Binding a DUF427 protein with a nanobody

The site on this target, a DUF427 domain-containing protein from an uncultured Shewanella species, mixes aromatic and aliphatic side chains with charges of both signs. A binder has to cover the greasy surfaces without leaving the polar groups among them cut off from water and unpaired. All structures and outcomes here are computed predictions, not assay results.

Target sequence: MSELTQHYADIKPSSQHVQFMLDGVIVANSHQALILKEVSPKGEFPPVWYIPVGDIIGTYLDKTNLHTFCPIKGEASYYSMNVNGTVYDNIVWYYSDPLPPVAAIKGYVSFDLSRVSHSIIS

Starting nanobody sequence: QVQLVESGGGLVQPGGSLRLSCVDSRSTFSLHDTNWYRQAPGKERELVAALSWDGITNYADSVKGRFTISRDNAKNTVYLQMRDLKPEDTAVYYCNLVEPSSGIPSPWGQGTQVTVSS

Modelled complex:
């Protein structure tokens, strides 16, 4: 038991109502978020919010050509968002075919929180 | 503020070799996943090689067995060793870094041109 894999993810549903905003616009609301926590031998990463893609509102998504690779999640794909006429490149990512350890995030997206703000609505 | 500098490109004959370098000035380099991309004229930028911060590699099928990605964390540098180069490898090559878990990519650098003459 003490020889657990040293790079893994834990995914838990959140009952909280989370709201995402960009450029003064609410771009997503969700009561069905997942919180992904990734752990490695070099440390733990901050939790990452994933929401159903269908909970994005008030914006246009354009798929981009950027792909990145994670050994436990697989290949990520990206969207840009058009908000108030401004295009925000590669600000949303998702895994269209997530690897088994994170299969639950299929159909979910996450946001670049350096540009997108979020808040918990009670 | 973050600026990746690619280098090592050039003109080479088919079957030749080149080693590309990508230097990052940040002290957090060792905490990032590293990637190499290429963009041929009139084509979209494509991922050719990836090396995660924990050492896992992934390659596009078109370069498997010919390209090797590696990194030197002490020099904040990621490398792409290219062997058995072919005319279809002609492109501008770019690197980027990605924050693990959060997926946030670095801005693109200027790239380095690789030209394989026929």
């Amino acid at each position: 038991m003490s020889e657990l894999t040293q790079h893994y993810a834990d995914i838990k549903p959140s009952s909280q109502h989370v709201q995402f905003m960009l450029d003064g616009v609410i771009v997503a609301n969700s009561h069905q978020a997942l919180i992904l926590k990734e752990v490695s031998p070099k440390g733990e990463f901050p939790p990452v919010w994933y929401i159903p893609v269908g909970d994005i509102i008030g914006t246009y998504l354009d798929k981009t050509n950027l792909h990145t690779f994670c050994p436990i999640k697989g290949e990520a794909s990206y969207y840009s968002m058009n908000v108030n006429g401004t295009v925000y490149d590669n600000i949303v990512w998702y895994y269209s075919d997530p690897l088994p350890p994170v299969a639950a995030i299929k159909g979910y997206v996450s946001f670049d929180l350096s540009r997108v703000s979020h808040s918990i609505i009670s | 503020q973050v600026q990746l500098v690619e280098s090592g490109g050039g003109l080479v004959q088919p079957g030749g070799s080149l080693r590309l370098s990508c230097v990052d000035s940040r002290s957090t380099f060792s905490l990032h996943d590293t990637n190499w991309y290429r963009q041929a004229p009139g084509k979209e930028r494509e991922l050719v090689a990836a090396l995660s911060w924990d050492g896992i590699t992934n390659y596009a099928d078109s370069v498997k067995g010919r390209f090797t990605i590696s990194r030197d964390n002490a020099k904040n540098t990621v490398y792409l060793q290219m062997r058995d180069l072919k005319p279809e490898d002609t492109a501008v090559y770019y690197c980027n870094l990605v924050e693990p878990s959060s997926g946030i990519p670095s801005p693109w650098g200027q790239g380095t041109q690789v030209t394989v003459s026929s």

Numbering runs sequentially along each chain, not by an antibody scheme. Each step makes one mutation in the baseline, the best design so far. CDR1, CDR2 and CDR3 are the nanobody's variable loops.

Step 1. Asp33→Asn removes a charge from a CDR1 residue that grazes target Phe69. The variant's predicted grip is looser than before. Asn33 only brushes target Phe69 and Cys70, so the contacts do not explain the loss.

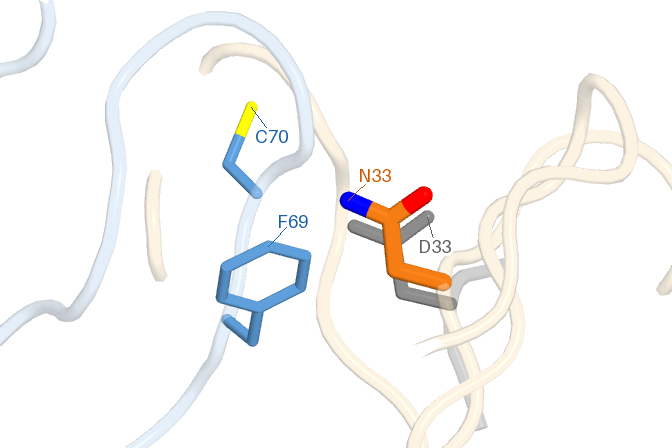
Asp33→Asn near target Phe69 and Cys70, with the old side chain gray, the new one orange and target residues blue. Here and below, any dashes link polar atoms that lie close in one sampled model; the text counts only contacts that most of the models share.

Step 2. Gly103→Asp adds a side chain in CDR3, where the glycine backbone hydrogen-bonds to target Tyr78. This variant is predicted to bind less tightly than the baseline. Asp103 keeps that bond, forms a salt bridge with target Lys73 and hydrogen-bonds to target Trp93 and Tyr95, while binder Ser101 loses contact with target Glu38. The new bonds may not repay the cost of stripping water from a carboxylate.

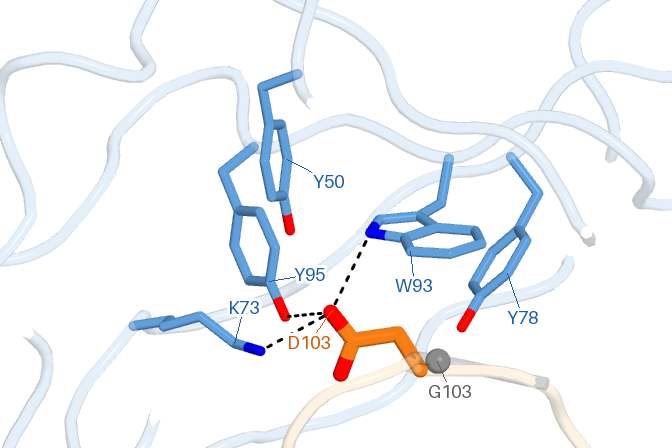
Gly103→Asp with target Lys73, Tyr78, Trp93 and Tyr95.

Step 3. Trp53→Arg replaces a CDR2 ring that lies against target Ser40, Lys42 and Phe45. Affinity is expected to decrease. The modelling cannot place Arg53 reliably, but trading an aromatic face for a positive charge near a lysine is plausibly unfavorable.

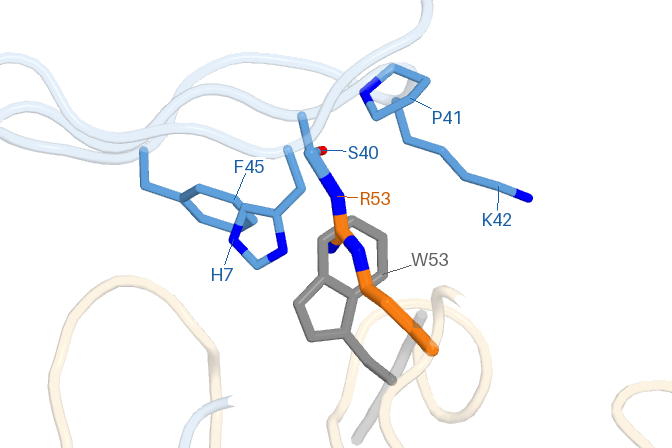
Trp53→Arg with target His7, Ser40, Lys42 and Phe45.

Step 4. Trp53→Phe offers a smaller ring to the same target residues, Ser40, Lys42 and Phe45. The result is a tighter predicted binder, which becomes the baseline. Phe53 keeps those contacts and adds target His7, and the backbone of binder Pro100 gains a hydrogen bond to target Lys73. The compact ring may let the loops seat better.

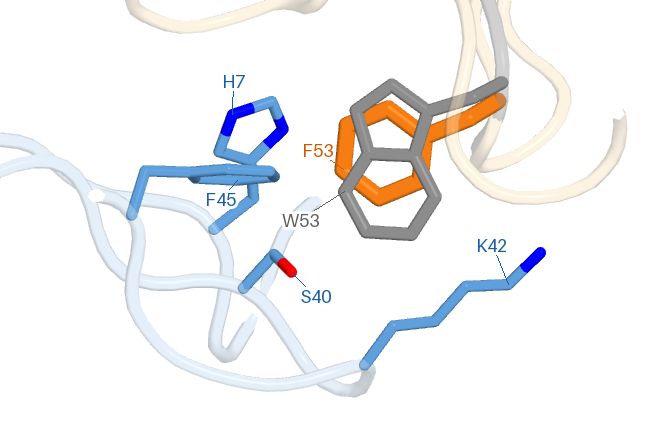
Trp53→Phe with target His7, Ser40, Lys42 and Phe45.

Step 5. Gly103→Arg puts a long, positive side chain where only the backbone engages target Tyr78. The mutation is predicted to benefit binding and joins Phe53 in the baseline. Arg103 keeps the backbone bond, rests against target Trp93 and Tyr95, and hydrogen-bonds to target Thr68, Tyr95 and the Phe69 backbone. Binder Ser101 gains a hydrogen bond to target Glu38, and binder Ser102 meets Trp93. Arginine's reach and flat, hydrogen-donating tip apparently outweigh repulsion from nearby target Lys73.

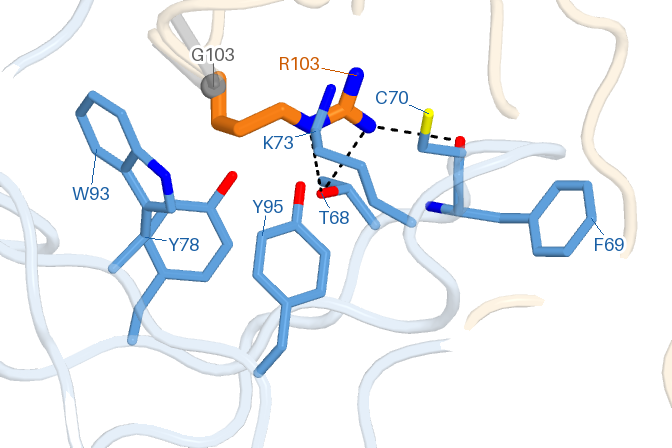
Gly103→Arg with target Thr68, Phe69, Lys73, Tyr78, Trp93 and Tyr95.

Step 6. Ser102→Gly removes the CDR3 side chain beside target Trp93. The modelled grip is looser than the baseline's. Gly102 hardly reaches that ring, and binder Ser101 loses its hydrogen bond to target Glu38. Lost packing and a floppier loop could both contribute.

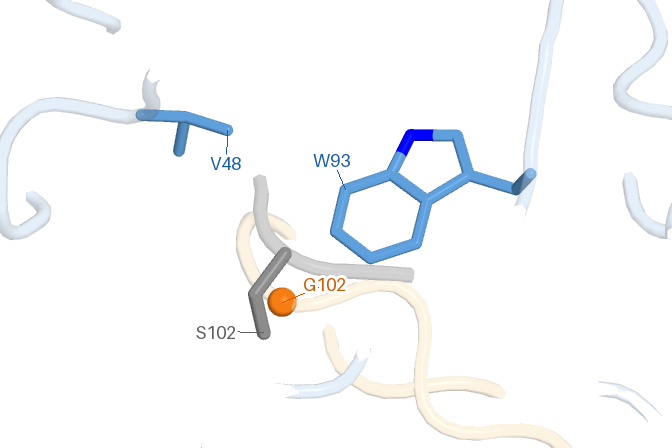
Ser102→Gly with target Val48 and Trp93.

Step 7. Ile104→Pro changes the CDR3 residue that leans on target Asp112. The variant is computed to bind far less tightly than the baseline. Pro104 still touches Asp112, so the contacts offer no explanation. Proline restricts the backbone and lacks an amide hydrogen, which may strain the loop beside binder Arg103.

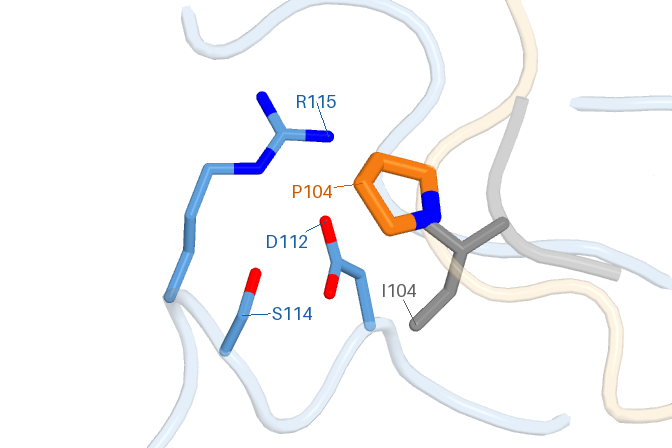
Ile104→Pro with target Asp112, Ser114 and Arg115.

Step 8. Phe53→Trp restores the original ring where phenylalanine contacts target His7, Ser40, Lys42 and Phe45 and bonds through its backbone to Lys42. Affinity is expected to fall. Trp53 loses the His7 contact and the hydrogen bond, suggesting that the smaller ring fits better with or without binder Arg103.

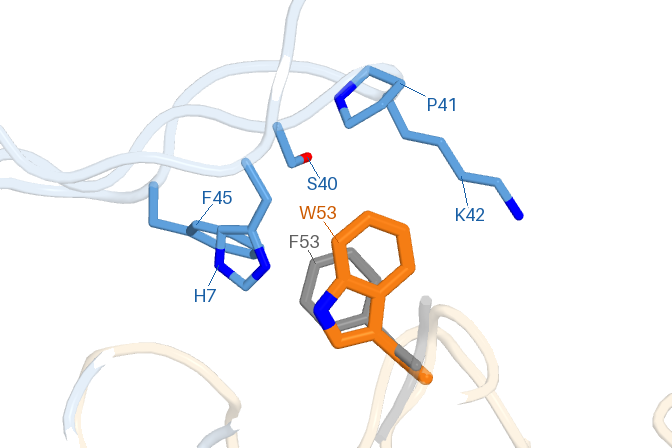
Phe53→Trp with target His7, Ser40, Lys42 and Phe45.

Step 9. Arg103→Tyr replaces the side chain that links target Thr68 and Phe69 with Trp93 and Tyr95. The result is a far looser predicted binder. Tyr103 hydrogen-bonds to the target backbone at Phe69 and Cys70 and touches Cys70 and Trp93, but gives up Thr68 and Tyr95. Binder Ser101 and Ser102 also lose target Glu38 and Trp93, respectively, so the stiff ring may displace the loop.

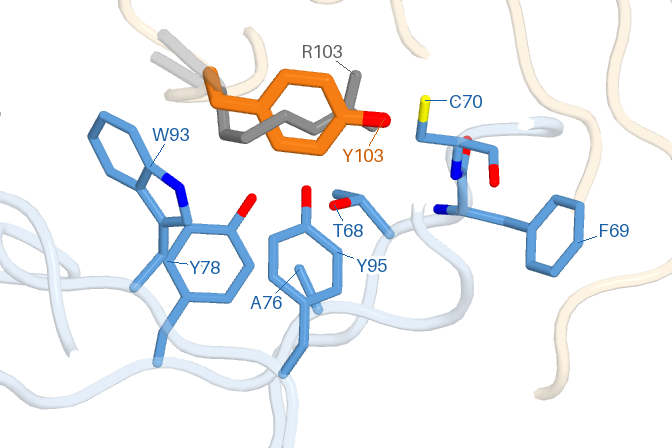
Arg103→Tyr with target Thr68, Phe69, Cys70, Trp93 and Tyr95.

Step 10. Asn35→Asp adds a charge to a CDR1 residue in faint contact with target Phe69. It is predicted to be highly detrimental to binding. The placement of Asp35 is uncertain, so burial of an unpaired charge is only a possible cause.

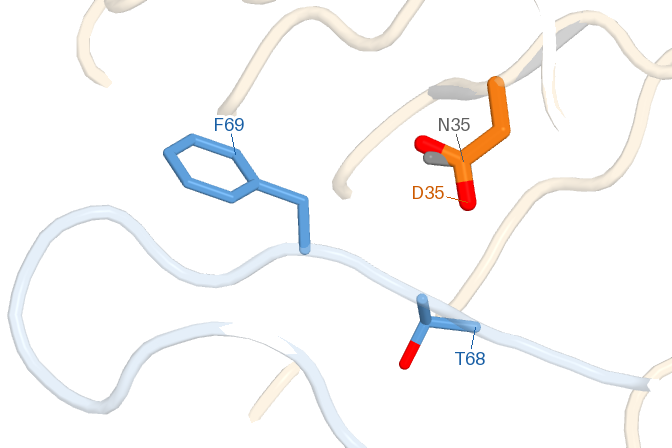
Asn35→Asp laid onto the earlier design's pose, with target Thr68 and Phe69.

Step 11. Ile56→Asn swaps a CDR2 hydrocarbon resting on target Pro71 for an amide. The predicted grip loosens. Asn56 still meets Pro71, but a polar group is probably a poorer partner for that nonpolar ring.

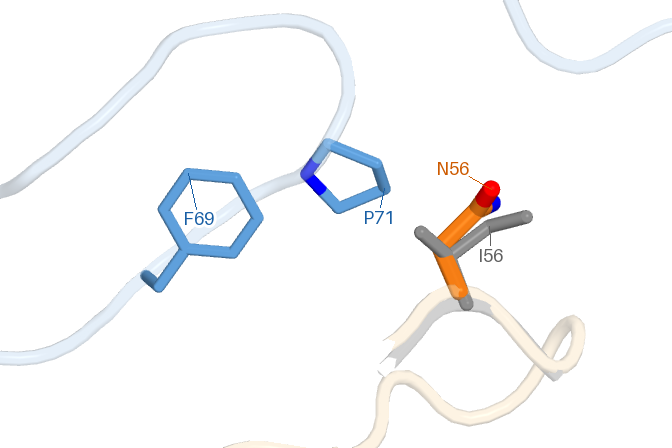
Ile56→Asn with target Phe69 and Pro71.

Step 12. Ser101→Asp alters a CDR3 residue that hydrogen-bonds to target Glu38 and sits against target Phe45. This variant is predicted to bind much less tightly than the baseline. Asp101 retains Phe45 but loses Glu38, probably because the carboxylates repel. A contact gained between binder Pro105 and target Tyr78 does not compensate.

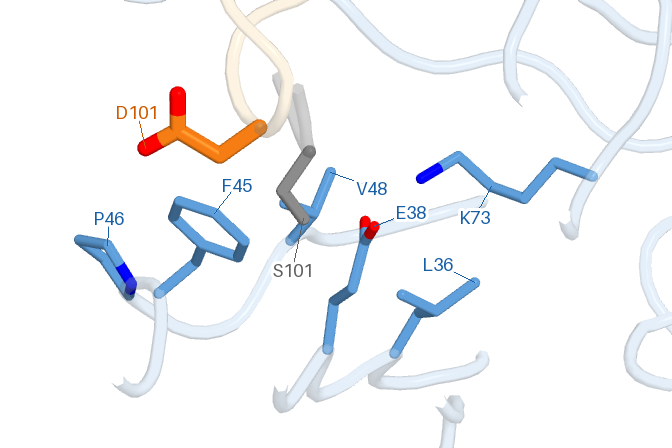
Ser101→Asp with target Glu38, Phe45 and Lys73.

Step 13. Asp33→Ser shortens and neutralizes the residue that skims target Phe69. Affinity is expected to drop sharply. Ser33 makes no lasting target contact, binder Ser101 loses its bond to target Glu38, and binder Ser102 leaves target Trp93. Together with step 1, this hints that the aspartate supports the binding loops indirectly.

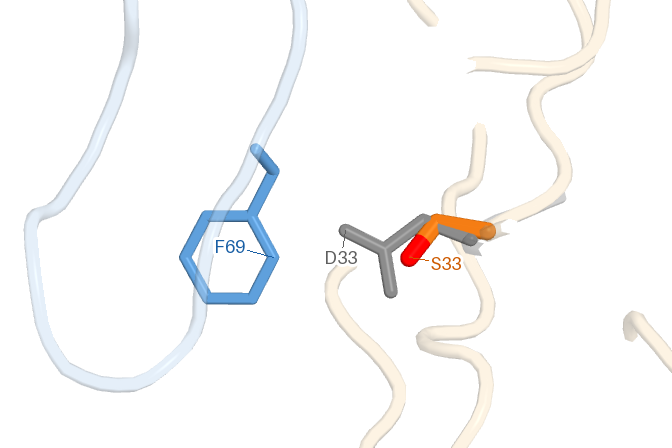
Asp33→Ser with target Phe69.

Step 14. Arg103→Leu substitutes a hydrocarbon for the side chain that hydrogen-bonds to target Thr68, Tyr95 and the Phe69 backbone. The resulting binder is modelled as far looser than the baseline. Leu103 still contacts target Tyr78, Trp93 and Tyr95, but the side-chain bonds vanish, and binder Ser101 and Ser102 lose target Glu38 and Trp93. Covering the rings alone seems insufficient.

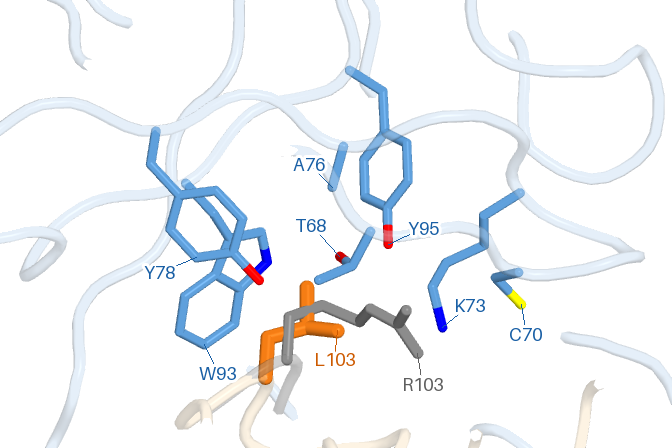
Arg103→Leu with target Thr68, Tyr78, Trp93 and Tyr95.

Step 15. Asn58→Lys lengthens and charges a CDR2 residue lying on target Phe69. It is predicted to be about neutral for binding, and the baseline keeps Asn58. Lys58 preserves the contact, perhaps through its hydrocarbon stem. Binder Ile56 also reaches Phe69, while binder Ser102 loses target Trp93, changes that may cancel.

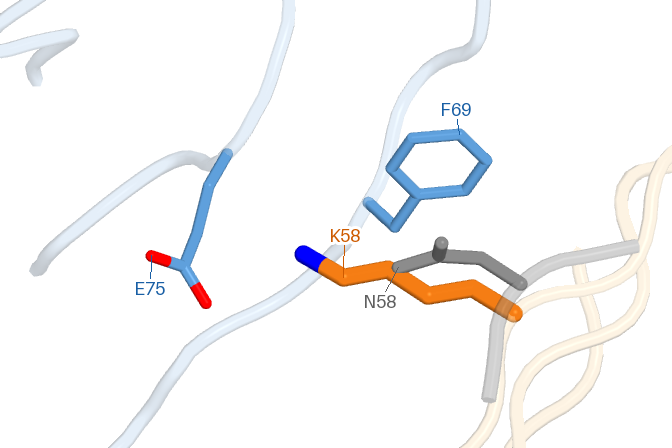
Asn58→Lys with target Phe69 and Glu75.

Step 16. Pro100→Lys replaces a CDR3 residue that touches target Phe45 and bonds through its backbone to target Lys73. The computed grip is much looser than before. Lys100 keeps Phe45 and forms a salt bridge with target Glu38, but loses the backbone bond and sits near the like charge of Lys73. Framework contacts shift too: binder Tyr37 moves from target Leu66 and His67 to His67 and Thr68, and binder Glu44 leaves target Asn65. Repulsion and lost rigidity may disturb the whole fit.

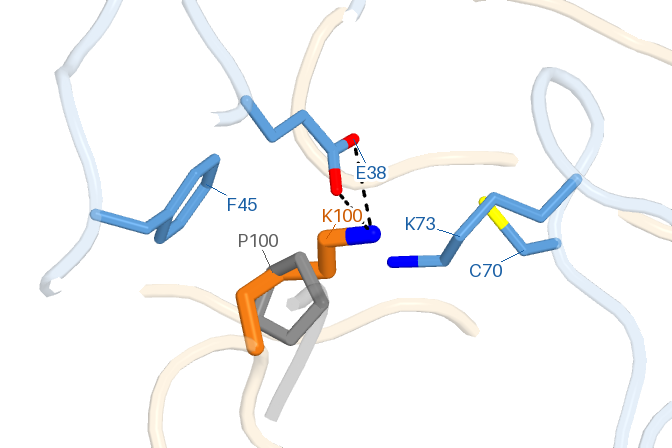
Pro100→Lys with target Glu38, Phe45, Cys70 and Lys73.

Step 17. Ser52→Gly removes a small CDR2 side chain that meets target Pro71. The variant is predicted to bind far less tightly than the baseline. Gly52 has no persistent target contact. Binder Arg103 gains target Cys70, but binder Ser101 loses its bond to target Glu38 and binder Ser102 leaves target Trp93. The serine may help position more than its own loop.

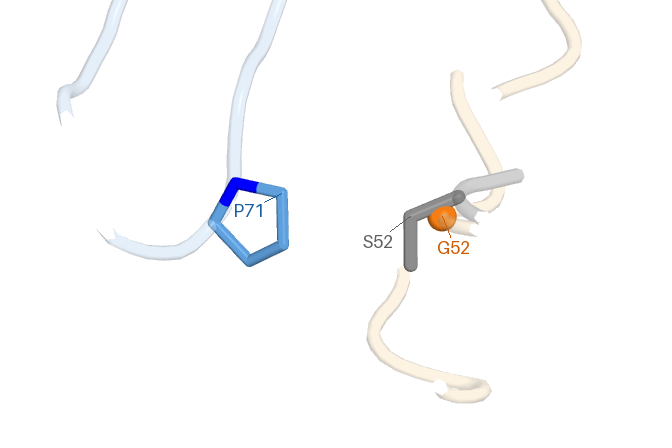
Ser52→Gly with target Pro71.

The best design carries Trp53→Phe and Gly103→Arg, and is predicted to bind far better than the starting nanobody.

Final sequence: QVQLVESGGGLVQPGGSLRLSCVDSRSTFSLHDTNWYRQAPGKERELVAALSFDGITNYADSVKGRFTISRDNAKNTVYLQMRDLKPEDTAVYYCNLVEPSSRIPSPWGQGTQVTVSS

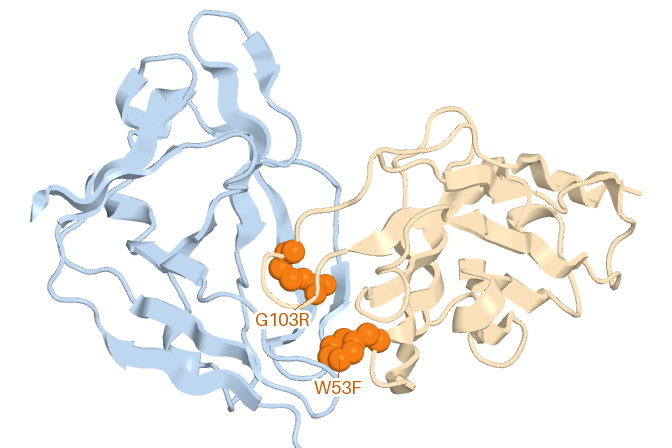
The final complex, with the target pale blue, the binder pale orange and the side chains from Trp53→Phe and Gly103→Arg as orange spheres.

The predictions favor a compact aromatic ring at binder position 53, against target His7, Ser40, Lys42 and Phe45. At binder position 103 they favor arginine, which lies on target Trp93 and Tyr95 while hydrogen-bonding to Thr68, Tyr95 and the Phe69 backbone. Around it, CDR3 does best with rigid Pro100, small polar Ser101 and Ser102, and Ile104 rather than proline. Target Pro71 is best served by binder Ser52 and nonpolar Ile56, while binder position 58 accepts asparagine or lysine. Binder Asp33 and Asn35 are worth keeping despite their slight contacts, and framework Tyr37 and Trp108 cover target Leu66 but remain untested. The predictions disfavor aspartate at binder positions 35, 101 and 103, positive charge at 53 and 100, and glycine at 52 and 102. On this target, a new salt bridge is not enough by itself to improve predicted binding.